The target is a DUF4817 domain-containing protein from Araneoidea.

Target sequence: MANYTNAELADMLLAYGAADCSGPSAQRLYAERYPVRRTPSHNFFSRLHRRLAETGSFQRSAMNRERSPRTLDIERESATSGTGV

Starting minibinder: MSLIKKIIKRIYRVLGEERATLIIRYAYRAAKRGGFKKFARLLRKAIKALAETYPELKEVLEEMQ

All structures and outcomes here come from comparing computed models, not from measurement.

## Variant 1

Problem: If the template, initially the starting design, acquires p.Tyr26Lys + p.Arg29Lys, which way does binding move?

Solution: Sharply downward, the prediction says. On binder helix 2, Tyr26 nestles among target Leu13, Tyr16, Gly17 and Leu52 and hydrogen-bonds to His49, while binder Arg29 forms a salt bridge with target Asp20. The lysines offer charge but no ring, and no reliable complex emerges.

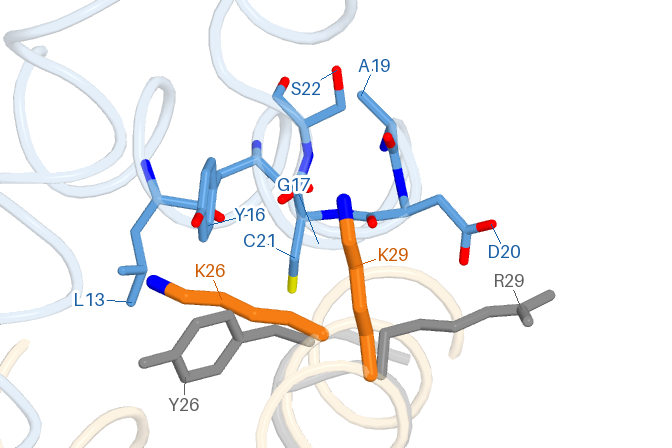
p.Tyr26Lys + p.Arg29Lys overlaid on the template near target Tyr16 and Asp20, with old side chains gray, new ones orange and target residues blue. Each close-up shows one of several predicted models, with close polar atoms joined by dashes; the discussion ignores those that don't recur across predictions.

## Variant 2

Problem: Is p.Tyr26Arg alone affinity-enhancing, affinity-reducing or neutral?

Solution: Strongly reducing, as modelled. The binder cannot be placed with confidence even with Arg29 intact, suggesting that a flexible, charged chain cannot replace the ring in this largely nonpolar site.

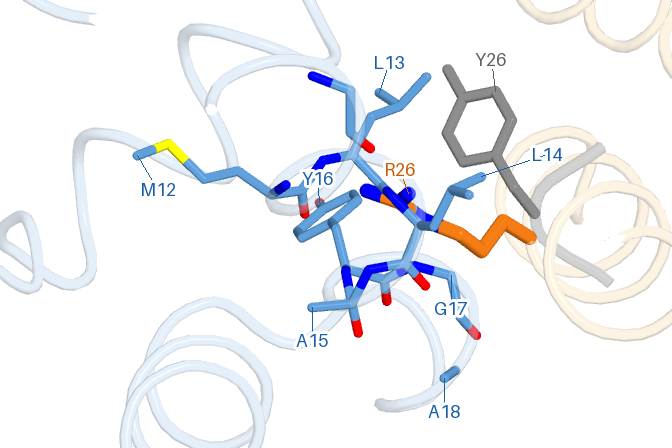
p.Tyr26Arg overlaid on the template near target Leu13, Tyr16 and Gly17.

## Variant 3

Problem: Is p.Ile23Leu + p.Ala46Gln bad news for binding?

Solution: Yes, predicted binding suffers badly. Binder Ile23 rests on target Leu14, and binder Ala46 grazes target Leu52. The variant has no dependable placement. Glutamine may crowd its surroundings, but this pair alone cannot assign blame.

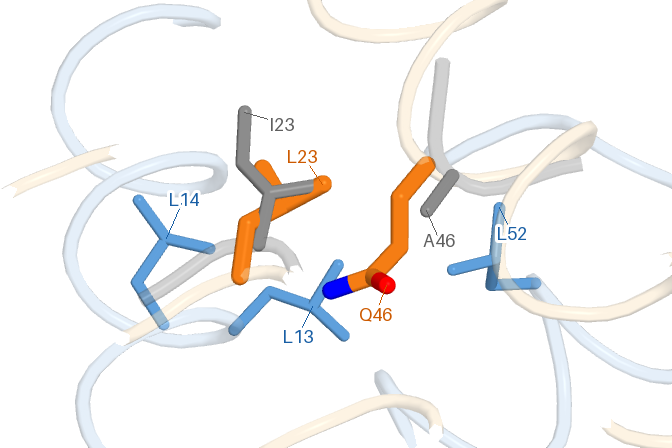
p.Ile23Leu + p.Ala46Gln overlaid on the template near target Leu14 and Leu52.

## Variant 4

Problem: How does p.Leu50Tyr + p.Thr53Lys affect the favorability of binding?

Solution: Computed favorability drops steeply. On binder helix 3, Leu50 meets target Ala10 and Phe58, while Thr53 touches target Ala7 and Ala10 and hydrogen-bonds to the Asn6 backbone. No convincing complex remains, perhaps because larger, polar side chains suit this patch poorly.

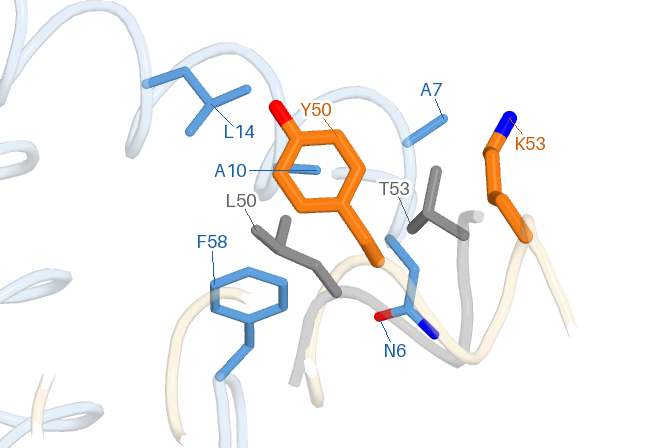
p.Leu50Tyr + p.Thr53Lys overlaid on the template near target Asn6, Ala10 and Phe58.

## Variant 5

Problem: Is p.Leu42Met + p.Leu50Lys expected to enhance or reduce affinity?

Solution: It is expected to reduce it greatly. Binder Leu42 normally leans on target Ala53, and Leu50 on target Ala10 and Phe58, but now the docking is uncertain. Burying lysine's charge is a plausible cause, though methionine may contribute.

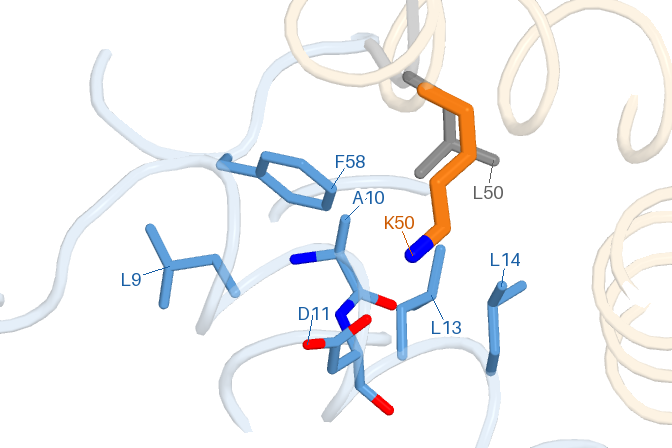
p.Leu50Lys overlaid on the template near target Ala10 and Phe58.

## Variant 6

Problem: Is p.Arg29Asp likely to hurt the interaction?

Solution: Yes, it is predicted to hurt. The salt bridge to target Asp20 gives way to two neighboring negative charges, which probably repel. A new hydrogen bond from binder Lys45 to the target Glu54 backbone does not compensate.

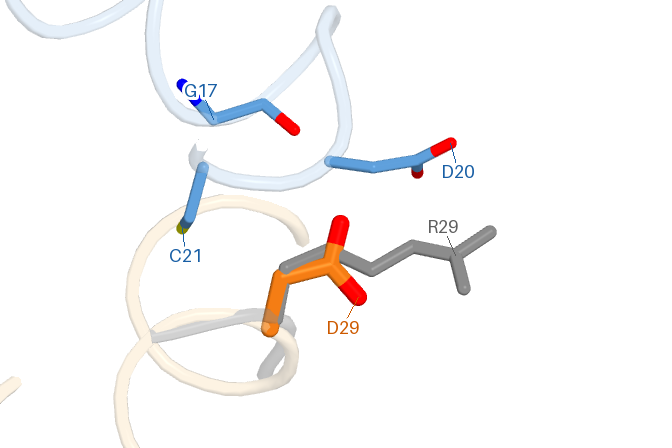
p.Arg29Asp beside target Asp20 and Cys21.

## Variant 7

Problem: Suppose the template acquires only p.Ile23Leu: where does binding go?

Solution: Upward, in the prediction, and this becomes the template. Leu23 only brushes target Leu14, where isoleucine sat more closely, but binder Arg19 now settles against that residue. The different branching may let neighbors fit better. The result also points to Gln46 as the likely trouble in variant 3.

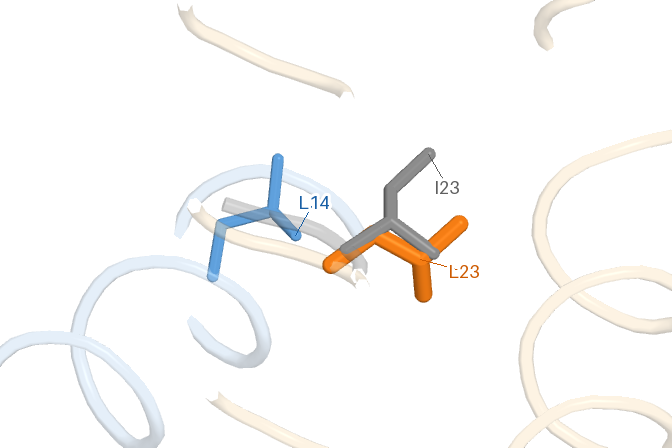
p.Ile23Leu beside target Leu14.

## Variant 8

Problem: How should we classify p.Ile47Val + p.Thr53Val: enhancing, reducing or neutral?

Solution: Affinity-enhancing, as computed, and both changes join the template. Val53 gives up threonine's hydrogen bond to the target Asn6 backbone and lies against Asn6 and Ala7. Binder position 47 makes no lasting contact before or after.

Binder Lys48 and Ala49 gain contacts with target Gly56 and Leu52, respectively, while binder Lys45 loses its hydrogen bond to the target Ala53 backbone. Better packing may outweigh the lost bonds, but neither change can be credited alone.

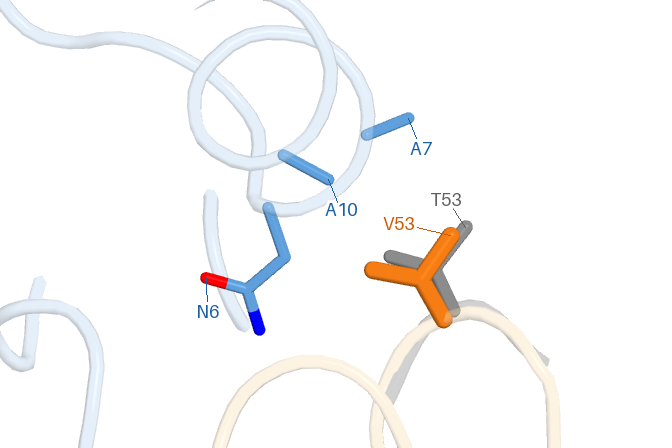
p.Thr53Val beside target Asn6, Ala7 and Ala10.

## Variant 9

Problem: Does p.Leu42Phe spell trouble for binding?

Solution: Yes, modelled binding suffers greatly. Phenylalanine keeps leucine's contact with target Ala53 and adds His49, while binder Glu52 gains a hydrogen bond to target Asn6. These gains do not explain the decline.

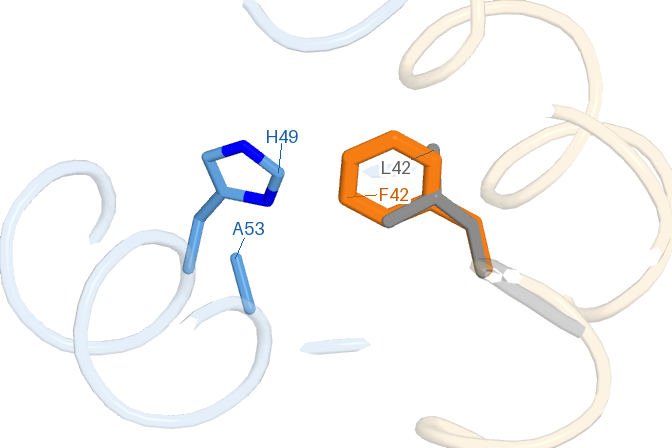
p.Leu42Phe near target His49 and Ala53, with the template overlaid on the variant.

## Variant 10

Problem: What does p.Ala49Gln do to the favorability of binding?

Solution: Predicted favorability is about the same, so the template keeps alanine. Both residues touch target Leu52, Ser57 and Phe58, and a hydrogen bond to the Phe58 backbone replaces one to Gly56. Other contacts come and go, apparently balancing out.

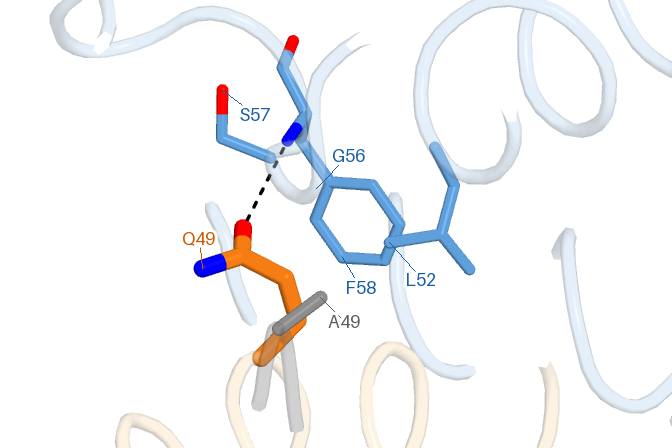
p.Ala49Gln beside target Leu52, Gly56, Ser57 and Phe58.

## Variant 11

Problem: Should we expect p.Tyr26Phe + p.Leu42Val to raise or lower affinity?

Solution: Expect it to be far lower. Phe26 keeps most ring contacts but loses target Gly17 and, lacking a hydroxyl, the hydrogen bond to target His49. The shorter Val42 no longer steadily reaches target Ala53. Either change could be responsible, and new contacts farther along binder helix 3 do not rescue the variant.

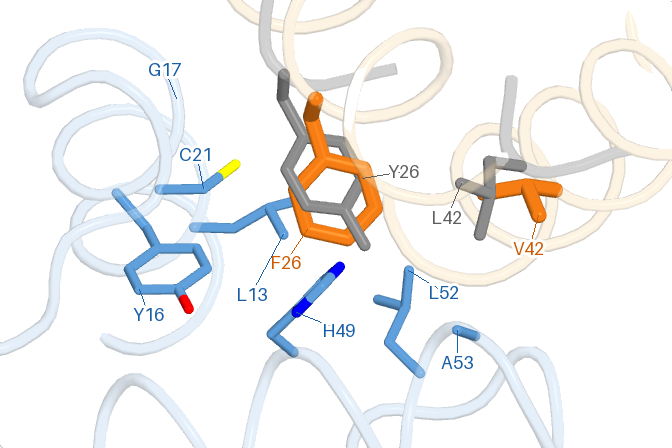
p.Tyr26Phe + p.Leu42Val beside target Tyr16, His49 and Ala53.

## Variant 12

Problem: Would p.Lys45Asp harm the interaction?

Solution: Yes, the prediction is weaker binding. Aspartate still touches target Leu52 and Gly56, but binder Lys48 loses target Gly56, and binder Ala49 loses target Leu52 and Ser57. A short, acidic side chain may unsettle the neighboring packing.

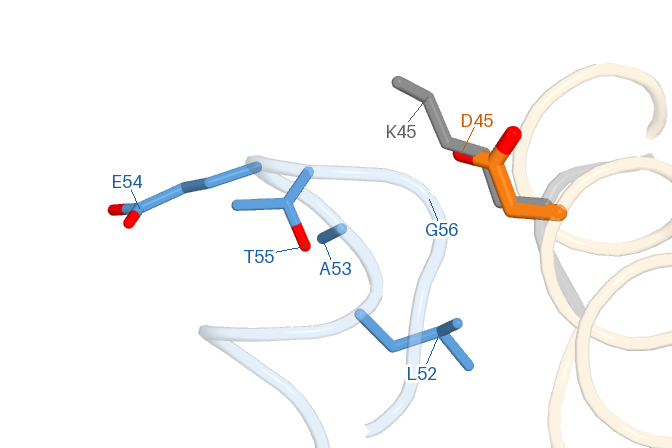
p.Lys45Asp beside target Leu52, Glu54 and Gly56.

## Variant 13

Problem: With p.Val53Asn in the template, which direction would binding take?

Solution: Downward, as modelled. Asparagine keeps target Ala7 but loses Asn6, and the contacts that binder Lys48 and Ala49 gained in variant 8 disappear. Compact, nonpolar valine seems to fit this surface better.

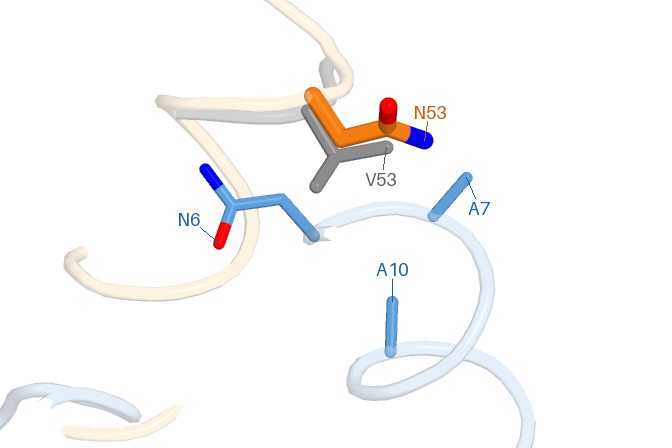
p.Val53Asn beside target Asn6, Ala7 and Ala10.

## Variant 14

Problem: Does p.Ala30Asp + p.Ala49Met count as enhancing, reducing or neutral?

Solution: Strongly affinity-reducing, by prediction. Binder Ala30 skims target Cys21 and His49, while binder Ala49 sits against target Leu52, Ser57 and Phe58. With both replaced, no trustworthy arrangement emerges. Position 49 tolerates glutamine, which casts suspicion on aspartate without clearing methionine.

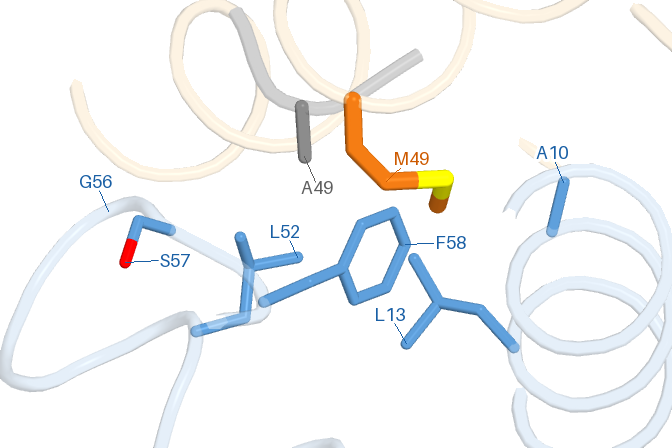
p.Ala49Met beside target Leu52, Ser57 and Phe58.

## Variant 15

Problem: Is p.Leu42Ala + p.Tyr54Trp bad news for the interaction?

Solution: Yes, computed binding falls a long way. Ala42 loses target Ala53. In a binder loop, Trp54 reaches target Ala10 and Leu14, whereas tyrosine only grazed Asp11. Losing leucine may outweigh that gain, though the changes are not tested separately.

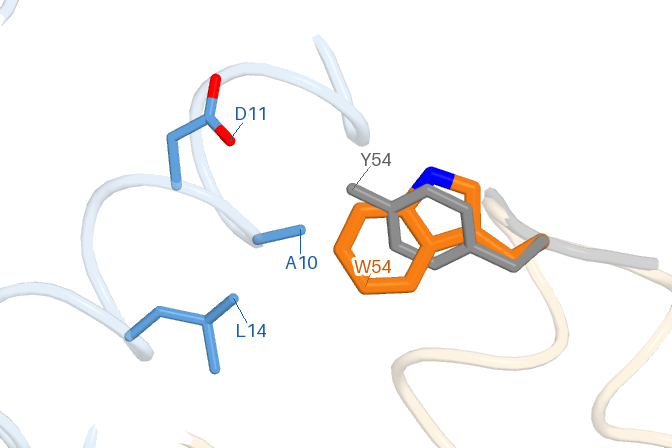
p.Tyr54Trp beside target Ala10, Asp11 and Leu14.

## Variant 16

Problem: How does the favorability of binding respond to p.Leu22Ala + p.Ala30Arg?

Solution: It goes up in the prediction, and both changes are kept. Ala22 retains leucine's contacts with target Leu14 and Ala18. Where Ala30 scarcely reached the target, Arg30 lies against target Tyr16, Cys21 and His49, hydrogen-bonding to Tyr16 and His49. Arginine's reach and hydrogen-bond donors offer a plausible explanation, although the smaller residue at 22 may also help.

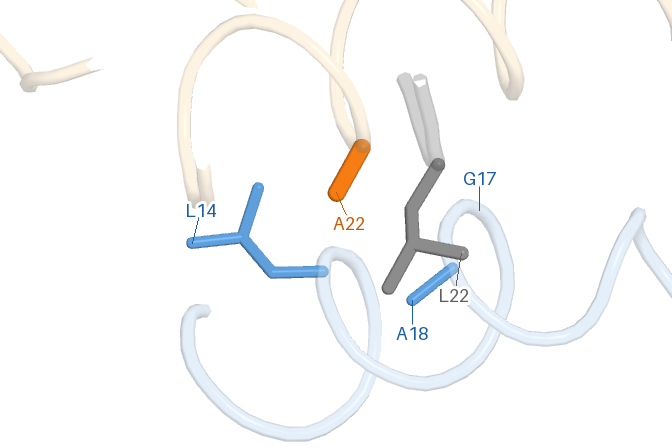
p.Leu22Ala beside target Leu14, Gly17 and Ala18.

## What this target wants

The best design is variant 16, carrying p.Leu22Ala + p.Ile23Leu + p.Ala30Arg + p.Ile47Val + p.Thr53Val. It is predicted to bind far better than the start, with a confidently modelled interface.

Final sequence: MSLIKKIIKRIYRVLGEERATALIRYAYRRAKRGGFKKFARLLRKAVKALAEVYPELKEVLEEMQ

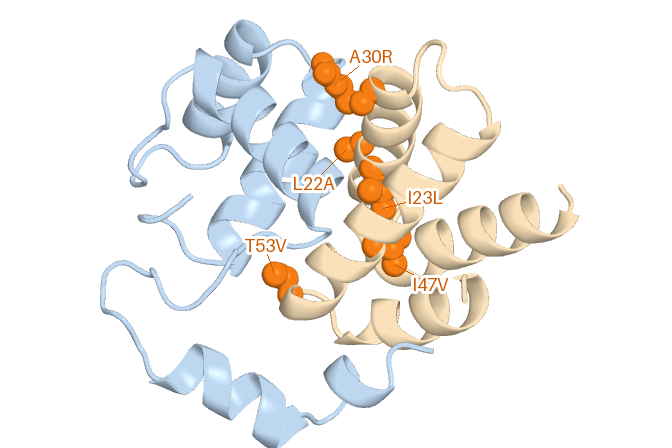
The final complex, with the target pale blue, the binder pale orange and changed side chains as orange spheres.

On binder helix 2, the predictions favor tyrosine at 26, with its ring among target Leu13, Tyr16 and Leu52 and a hydrogen bond to His49. They also favor arginine at 29 opposite target Asp20, leucine at 23, and alanine at 22 paired with arginine at 30.

On helix 3, they favor moderately sized nonpolar residues: leucines at 42 and 50, and valine at 53, introduced alongside Val47. Lysine is preferred over aspartate at 45, while 49 accepts alanine or glutamine.

The predictions argue against arginine at 26, aspartate at 29 or 45, phenylalanine at 42 and asparagine at 53. Paired changes also caution against shrinking 42, enlarging 46, placing an acid at 30 or putting a large polar residue at 50. Extra contacts alone do not guarantee better predicted binding.